Q: A tyrosine sits in the middle of a beta strand, with helices alongside, at this site on coenzyme PQQ synthesis protein D from Paenibacillus. The binder is a nanobody.

The target sequence is: MYQINTFIKCSELYDEYVIVDTRTGEYYELNEIGNLFFREIISAKDEISAISTLQEKIEASPETLTVEYGRFIKKLVDDGIVNPNRVEANDK

The starting nanobody is: QVQLVESGGGLVQPGGSLRLSCAASGSDFEVDIMGWYRQAPGEQRESVASMTYDGSTSYADSVKGRFTISRDNAKNTVALQMNSLKPEDTAVYYCHAIKEMPHMTRHYWGQGTQVTVSS

Folding the sequences together gives this model.
Amino acid sequence: MYQINTFIKCSELYDEYVIVDTRTGEYYELNEIGNLFFREIISAKDEISAISTLQEKIEASPETLTVEYGRFIKKLVDDGIVNPNRVEANDK
Amino acid sequence: QVQLVESGGGLVQPGGSLRLSCAASGSDFEVDIMGWYRQAPGEQRESVASMTYDGSTSYADSVKGRFTISRDNAKNTVALQMNSLKPEDTAVYYCHAIKEMPHMTRHYWGQGTQVTVSS
């Protein structure tokens, strides 16, 4: 599970799915699949639950969804859009 | 992160010329489309010109034949040569860049440079 950083604004208007970094004015337009991925990133309790939900909505194998979902997450983390919610996990 | 920095704006007489330049800086920066938008006071921001990485261009009808976009992919720069300038070209000009990724498209904007065409 991930949380959106405080300087990020999200807007879901009828024909547009937009994520804005208010520090820079940079923004992301998400297509329909990207919007589904983003919603699972902030709402799902774990990856297994996220992939299960996405399979109900997207015609793709669980293997394909796992790869694409994981790459999408990495990009958002690297760009500072979301942070991992690691309260339950401890670095050993 | 990518930052876009414009330069080259200013005050010019009708019929004059200006060259705008925009540099994109940041590690691992390769953008798919670079271009220019403009916004006059009280107006919506409008596309002026764009160029893809492979050199395809698009121009607003109002600037065709007067403006020329060019791009140096090695330096991540885009330029707009503006000739035969008219008072209606007066606006803040913004550098724009697009990076396309699976399921998302990232848009970058510069801070803008003022162009004023006045007799």

How do they meet?

A: All structures and outcomes here come from computation, not experiment. Numbering runs sequentially along each chain, without an antibody scheme.

The nanobody uses its CDR3 loop. Its H103, T105 and H107 form backbone hydrogen bonds with target N31, E29 and Y27, respectively. Binder M104 rests against that central tyrosine, target Y28, and helix residues F72, K75 and L76. Binder R106 also lies against Y28, and M101 touches target K75.

Q: With that as the baseline, what is the expected affinity change for R106Y?

A: A decrease. Arginine forms salt bridges with target E26 and D79 and a hydrogen bond with Y28. Tyrosine instead hydrogen-bonds to E26 and contacts Y28 and K75. Its broad ring may fit this spot poorly.

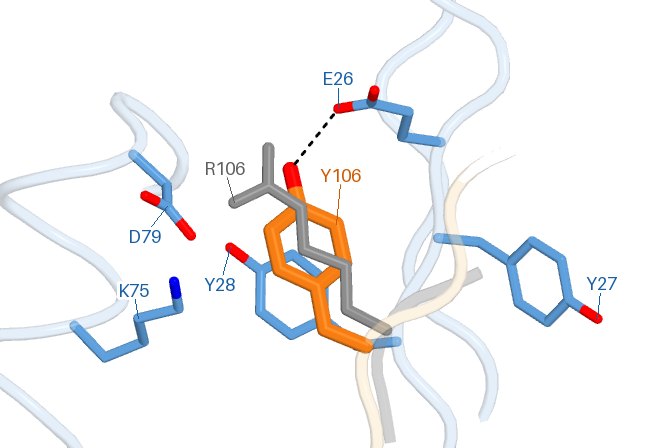
R106Y near target E26, Y28, K75 and D79, with the old side chain gray, the new one orange and target residues blue. These views use one predicted model apiece and draw its polar contacts as dashes; a bond that most other predictions lack is treated as absent in the text.

Q: Any binding benefit from T105D?

A: No predicted benefit, and no harm. The backbone bond to target E29 survives, although aspartate brings a like charge nearby and binder H107 stops packing against E29.

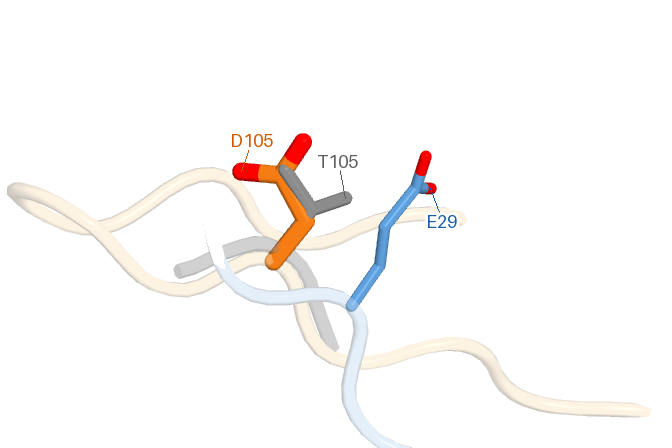
T105D beside target E29.

Q: True or false: P102L weakens binding.

A: False; predicted binding barely shifts. Proline only grazes target F72, while leucine leans on E68 to no evident advantage.

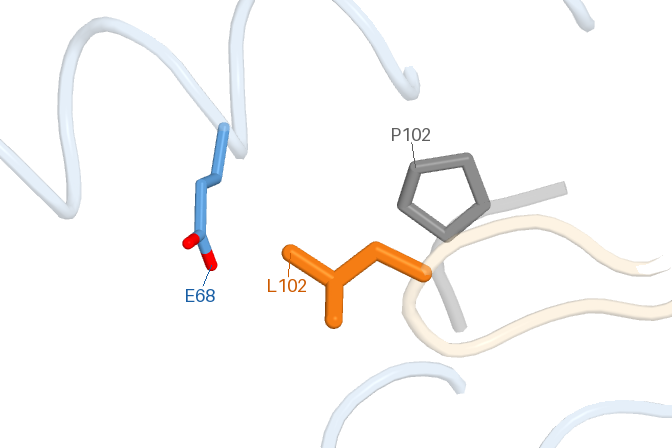
P102L beside target E68.

Q: Should H103L be avoided?

A: Yes, predicted binding drops. Histidine's side chain hydrogen-bonds to target N31 and E68 while touching I33 and F37. Leucine contacts I33, G34, F37 and F72 but loses both side-chain bonds. This partly polar pocket may prefer a ring with a polar group.

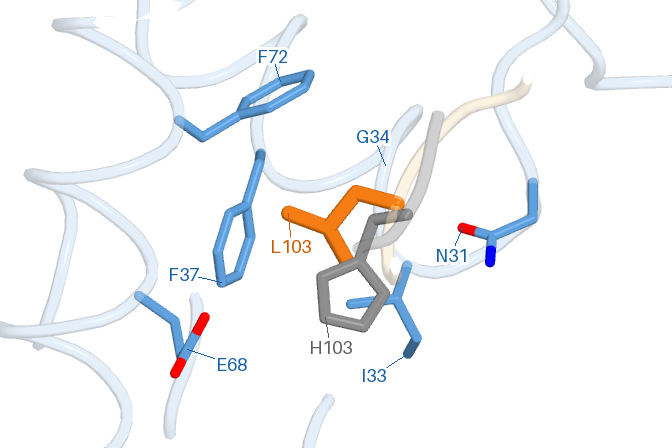
H103L among target N31, I33, F37, E68 and F72.

Q: In the model, does T105G/H107Y tighten or loosen the complex?

A: It loosens it. Both backbone bonds persist, and tyrosine still contacts target Y27 and E29, but histidine's side-chain hydrogen bond to Y27 disappears. That loss or glycine's flexibility could be responsible.

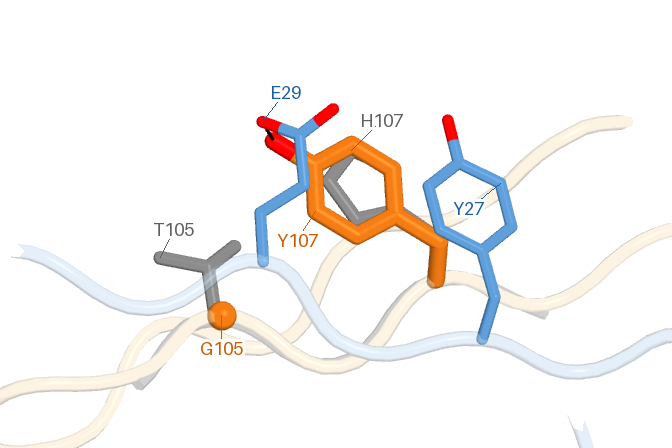
T105G/H107Y beside target Y27 and E29.

Q: What affinity change is expected for P102W/T105R?

A: A large decrease. The baseline's proline brushes target F72 and its threonine pairs with E29. The variant has no reliable placement, so contacts cannot show which substitution hurts.

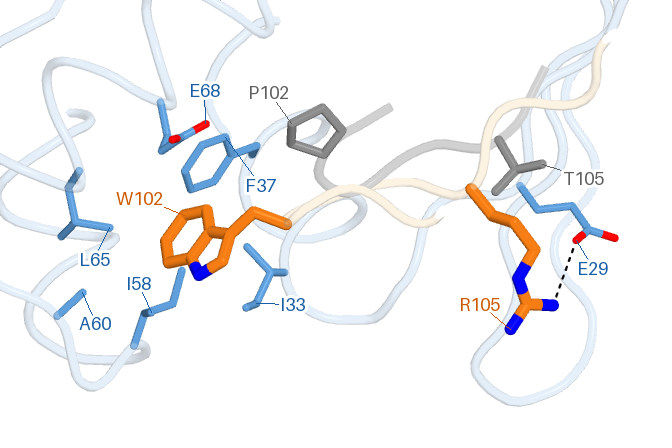
P102W/T105R with target E29, I33, F37 and E68.

Q: Does T105H/Y108E bring any benefit?

A: Neither benefit nor harm is predicted. Histidine keeps the backbone bond to target E29. Glutamate sits against the like-charged target E26, which tyrosine scarcely reaches. Binder R106 loses its E26 salt bridge, Y28 hydrogen bond and D79 packing, suggesting these are dispensable.

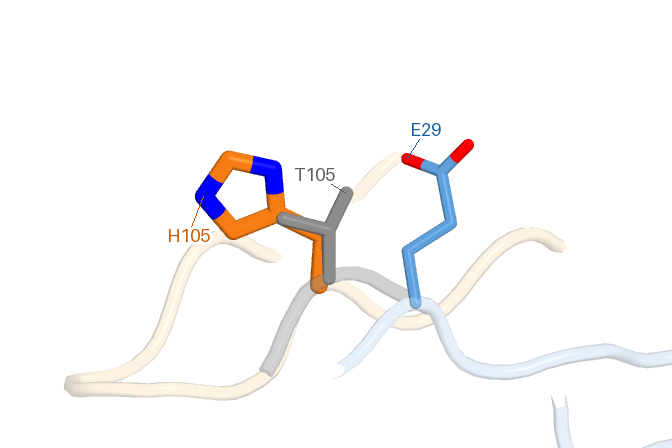
T105H beside target E29.

Q: True or false: H107V makes a weaker binder.

A: True, it is predicted to be much weaker. Histidine packs against and hydrogen-bonds to both target Y27 and E29. With valine, the binding geometry is uncertain; a short, nonpolar side chain presumably cannot replace those interactions.

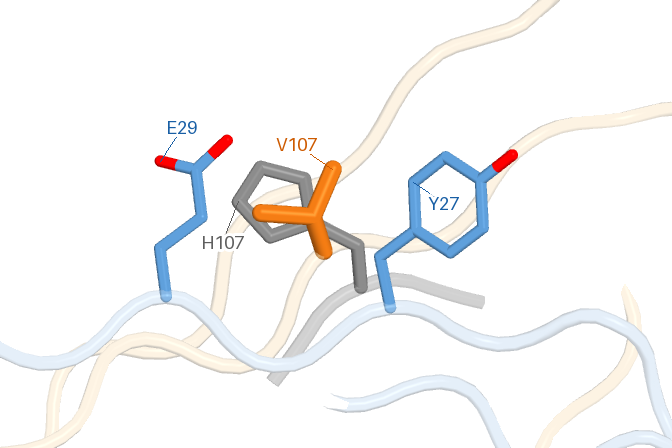
H107V beside target Y27 and E29.

Q: Should H107R be avoided?

A: Yes, modelled binding falls. Arginine could in principle pair with target E29, but no dependable arrangement emerges. Histidine's compact polar ring may matter more against Y27 and E29 than a positive charge does.

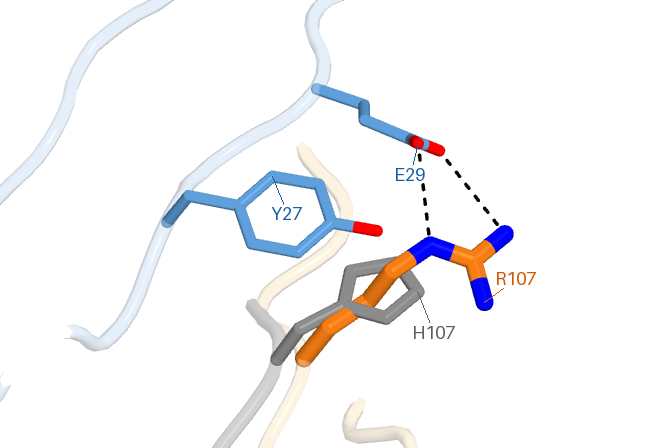
H107R beside target Y27 and E29.

Q: Does H103Y/R106Y tighten or loosen the modelled complex?

A: It loosens it. Binder Y103 keeps a hydrogen bond to target E68 and reaches F72, while Y106 trades the salt bridges for a hydrogen bond to D79. Binder M101 and M104 both lose contact with target K75. Since R106Y hurts alone, it may be the cause here.

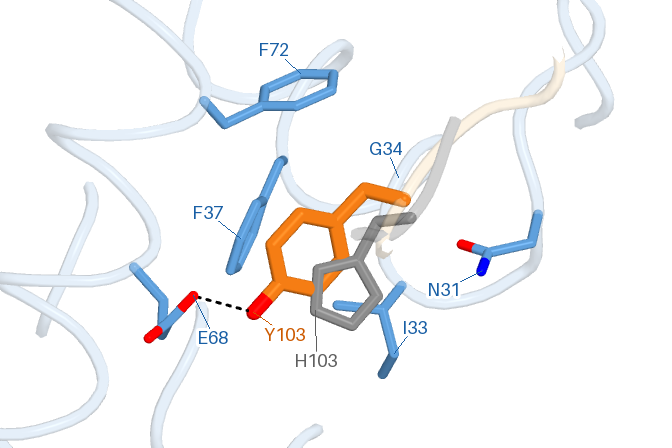
H103Y among target N31, I33, F37, E68 and F72.

Q: What is the expected affinity change for V31F/H103Y?

A: An increase, making this variant the new baseline. Tyrosine gives up histidine's side-chain bond to target N31 but keeps the backbone bond, hydrogen-bonds to E68, and adds F72 to its contacts with I33 and F37. Fuller aromatic packing plausibly helps. Binder position 31, in CDR1, makes no consistent target contact before or after, though its contribution cannot be excluded.

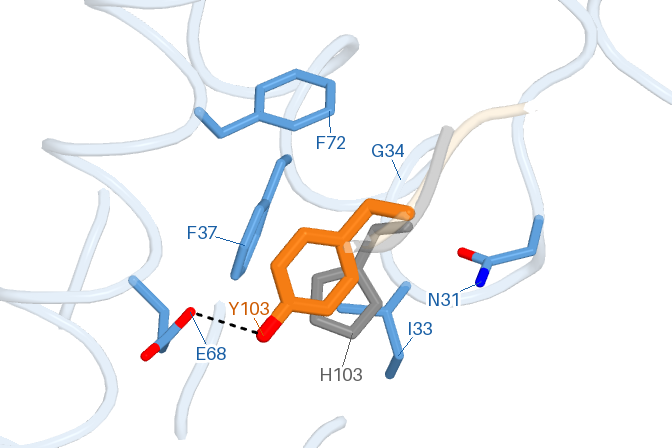
H103Y with target N31, I33, F37, E68 and F72.

Q: Any binding benefit from Y103W?

A: None; it is a large predicted liability. Tryptophan retains target F37 and F72 and reaches R71, but loses I33 and E68. The double ring may be too bulky to sit as tyrosine does.

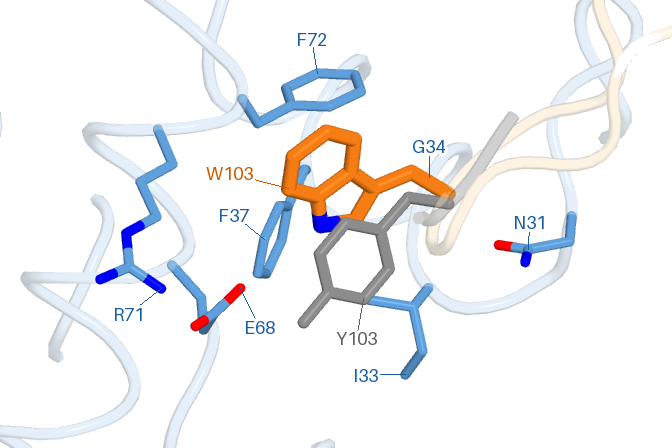
Y103W among target I33, F37, E68, R71 and F72.

Q: True or false: Y103T/T105Y weakens binding.

A: True, and by a lot in the prediction. The variant cannot be placed reliably. Threonine is probably too small to span target I33, F37, E68 and F72 as tyrosine does, but T105Y may also contribute.

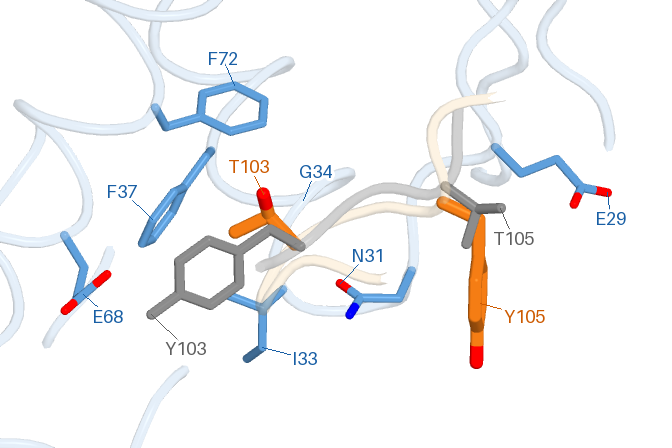
Y103T/T105Y with target E29, N31, F37, E68 and F72.

Q: Should R106I be avoided?

A: No, it boosts predicted binding and joins the baseline. Isoleucine simply packs against target Y28, giving up arginine's hydrogen bond there and its salt bridges to E26 and D79. It also removes a positive charge near target K75. Exposed salt bridges often yield little because water competes for them, so compact packing with less repulsion may be the better trade.

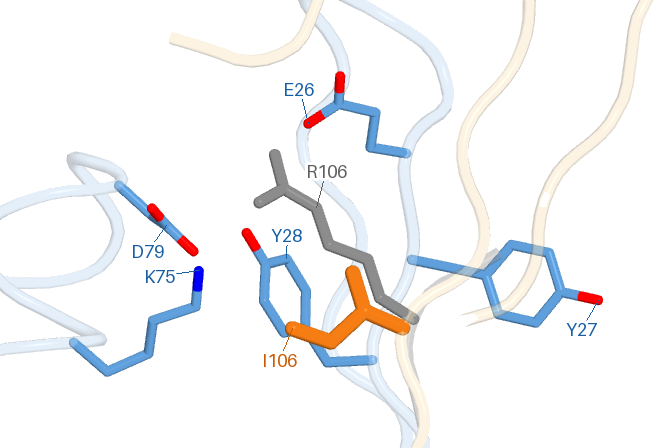
R106I near target E26, Y28, K75 and D79.

Q: In the model, does Y103H/I106V tighten or loosen the complex?

A: It loosens it. Histidine hydrogen-bonds to target N31 and E68 but loses F72, and the smaller valine still touches Y28. New contacts appear, from binder F29 to target K75 and binder Y108 to target K75 and D79. Reduced packing at either substituted position may outweigh them.

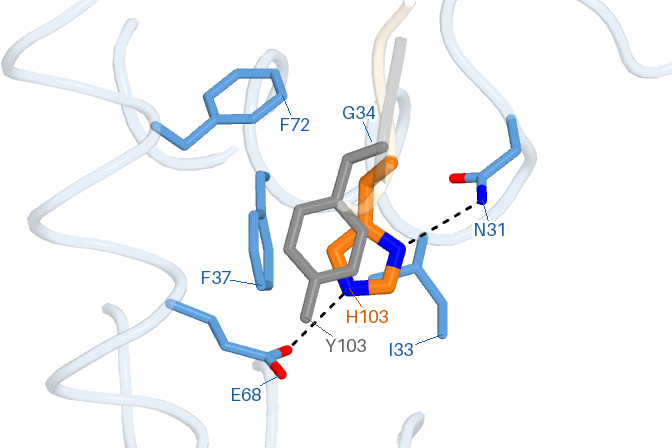
Y103H among target N31, I33, F37, E68 and F72.

Q: What affinity change is expected for Y103G/I106L?

A: A large decrease, with no trustworthy bound structure. Glycine removes the ring lying against target I33, F37 and F72, while leucine reshapes the side chain facing Y28. The missing ring seems the likelier cause, but the effects are not separated.

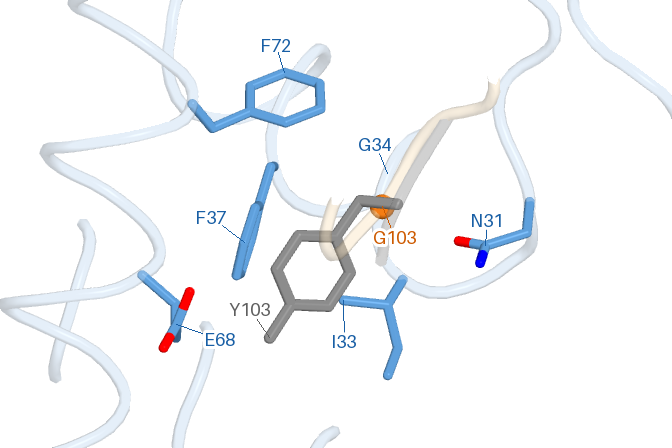
Y103G among target I33, F37, E68 and F72.

Q: Any benefit from M104R/I106P?

A: None; predicted binding falls sharply, and the nanobody's placement is uncertain. In the baseline both residues touch target Y28, and methionine also meets F72 and K75. Arginine would bring charge near K75, and proline could distort the paired backbone. Either might explain the drop.

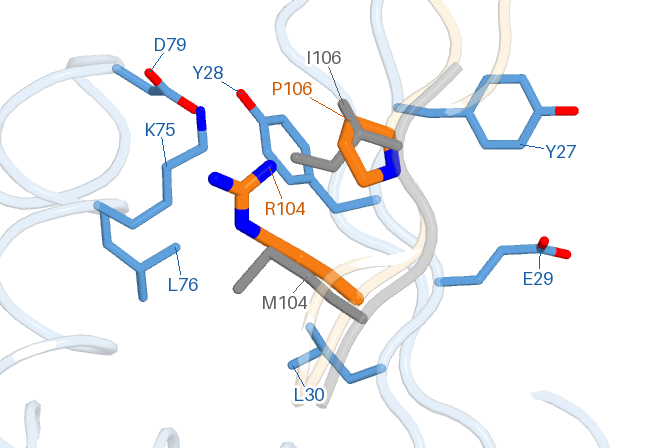
M104R/I106P laid onto the baseline's pose, near target Y28, L30, K75 and L76.

Q: Which design comes out best overall?

A: V31F/H103Y/R106I, which is predicted to bind far better than the start. Confidence in its modelled interface is moderate.

Its sequence is: QVQLVESGGGLVQPGGSLRLSCAASGSDFEFDIMGWYRQAPGEQRESVASMTYDGSTSYADSVKGRFTISRDNAKNTVALQMNSLKPEDTAVYYCHAIKEMPYMTIHYWGQGTQVTVSS

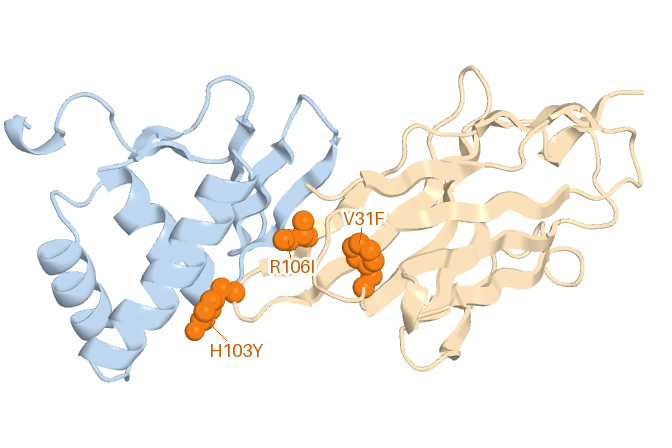
The whole final complex, with the target pale blue, the binder pale orange and the V31F/H103Y/R106I side chains as orange spheres.

Q: What does this target want from a binder?

A: The predictions favor a CDR3 whose backbone at 103, 105 and 107 pairs with target N31, E29 and Y27. Along it, they favor tyrosine at 103 against target I33, F37, E68 and F72, compact hydrophobic isoleucine at 106 on target Y28, and histidine at 107 bonding to target Y27 and E29. Binder M104 supplies further packing, though it is never changed alone, and binder F31 has no clear role.

Binder positions 102, 105 and 108 tolerate some substitutions without gain. The predictions argue against leucine or tryptophan at 103, tyrosine at 106, and valine or arginine at 107. On the less direct evidence of paired substitutions, they also disfavor very small residues at 103, P102W/T105R, and a charge at 104 combined with proline at 106.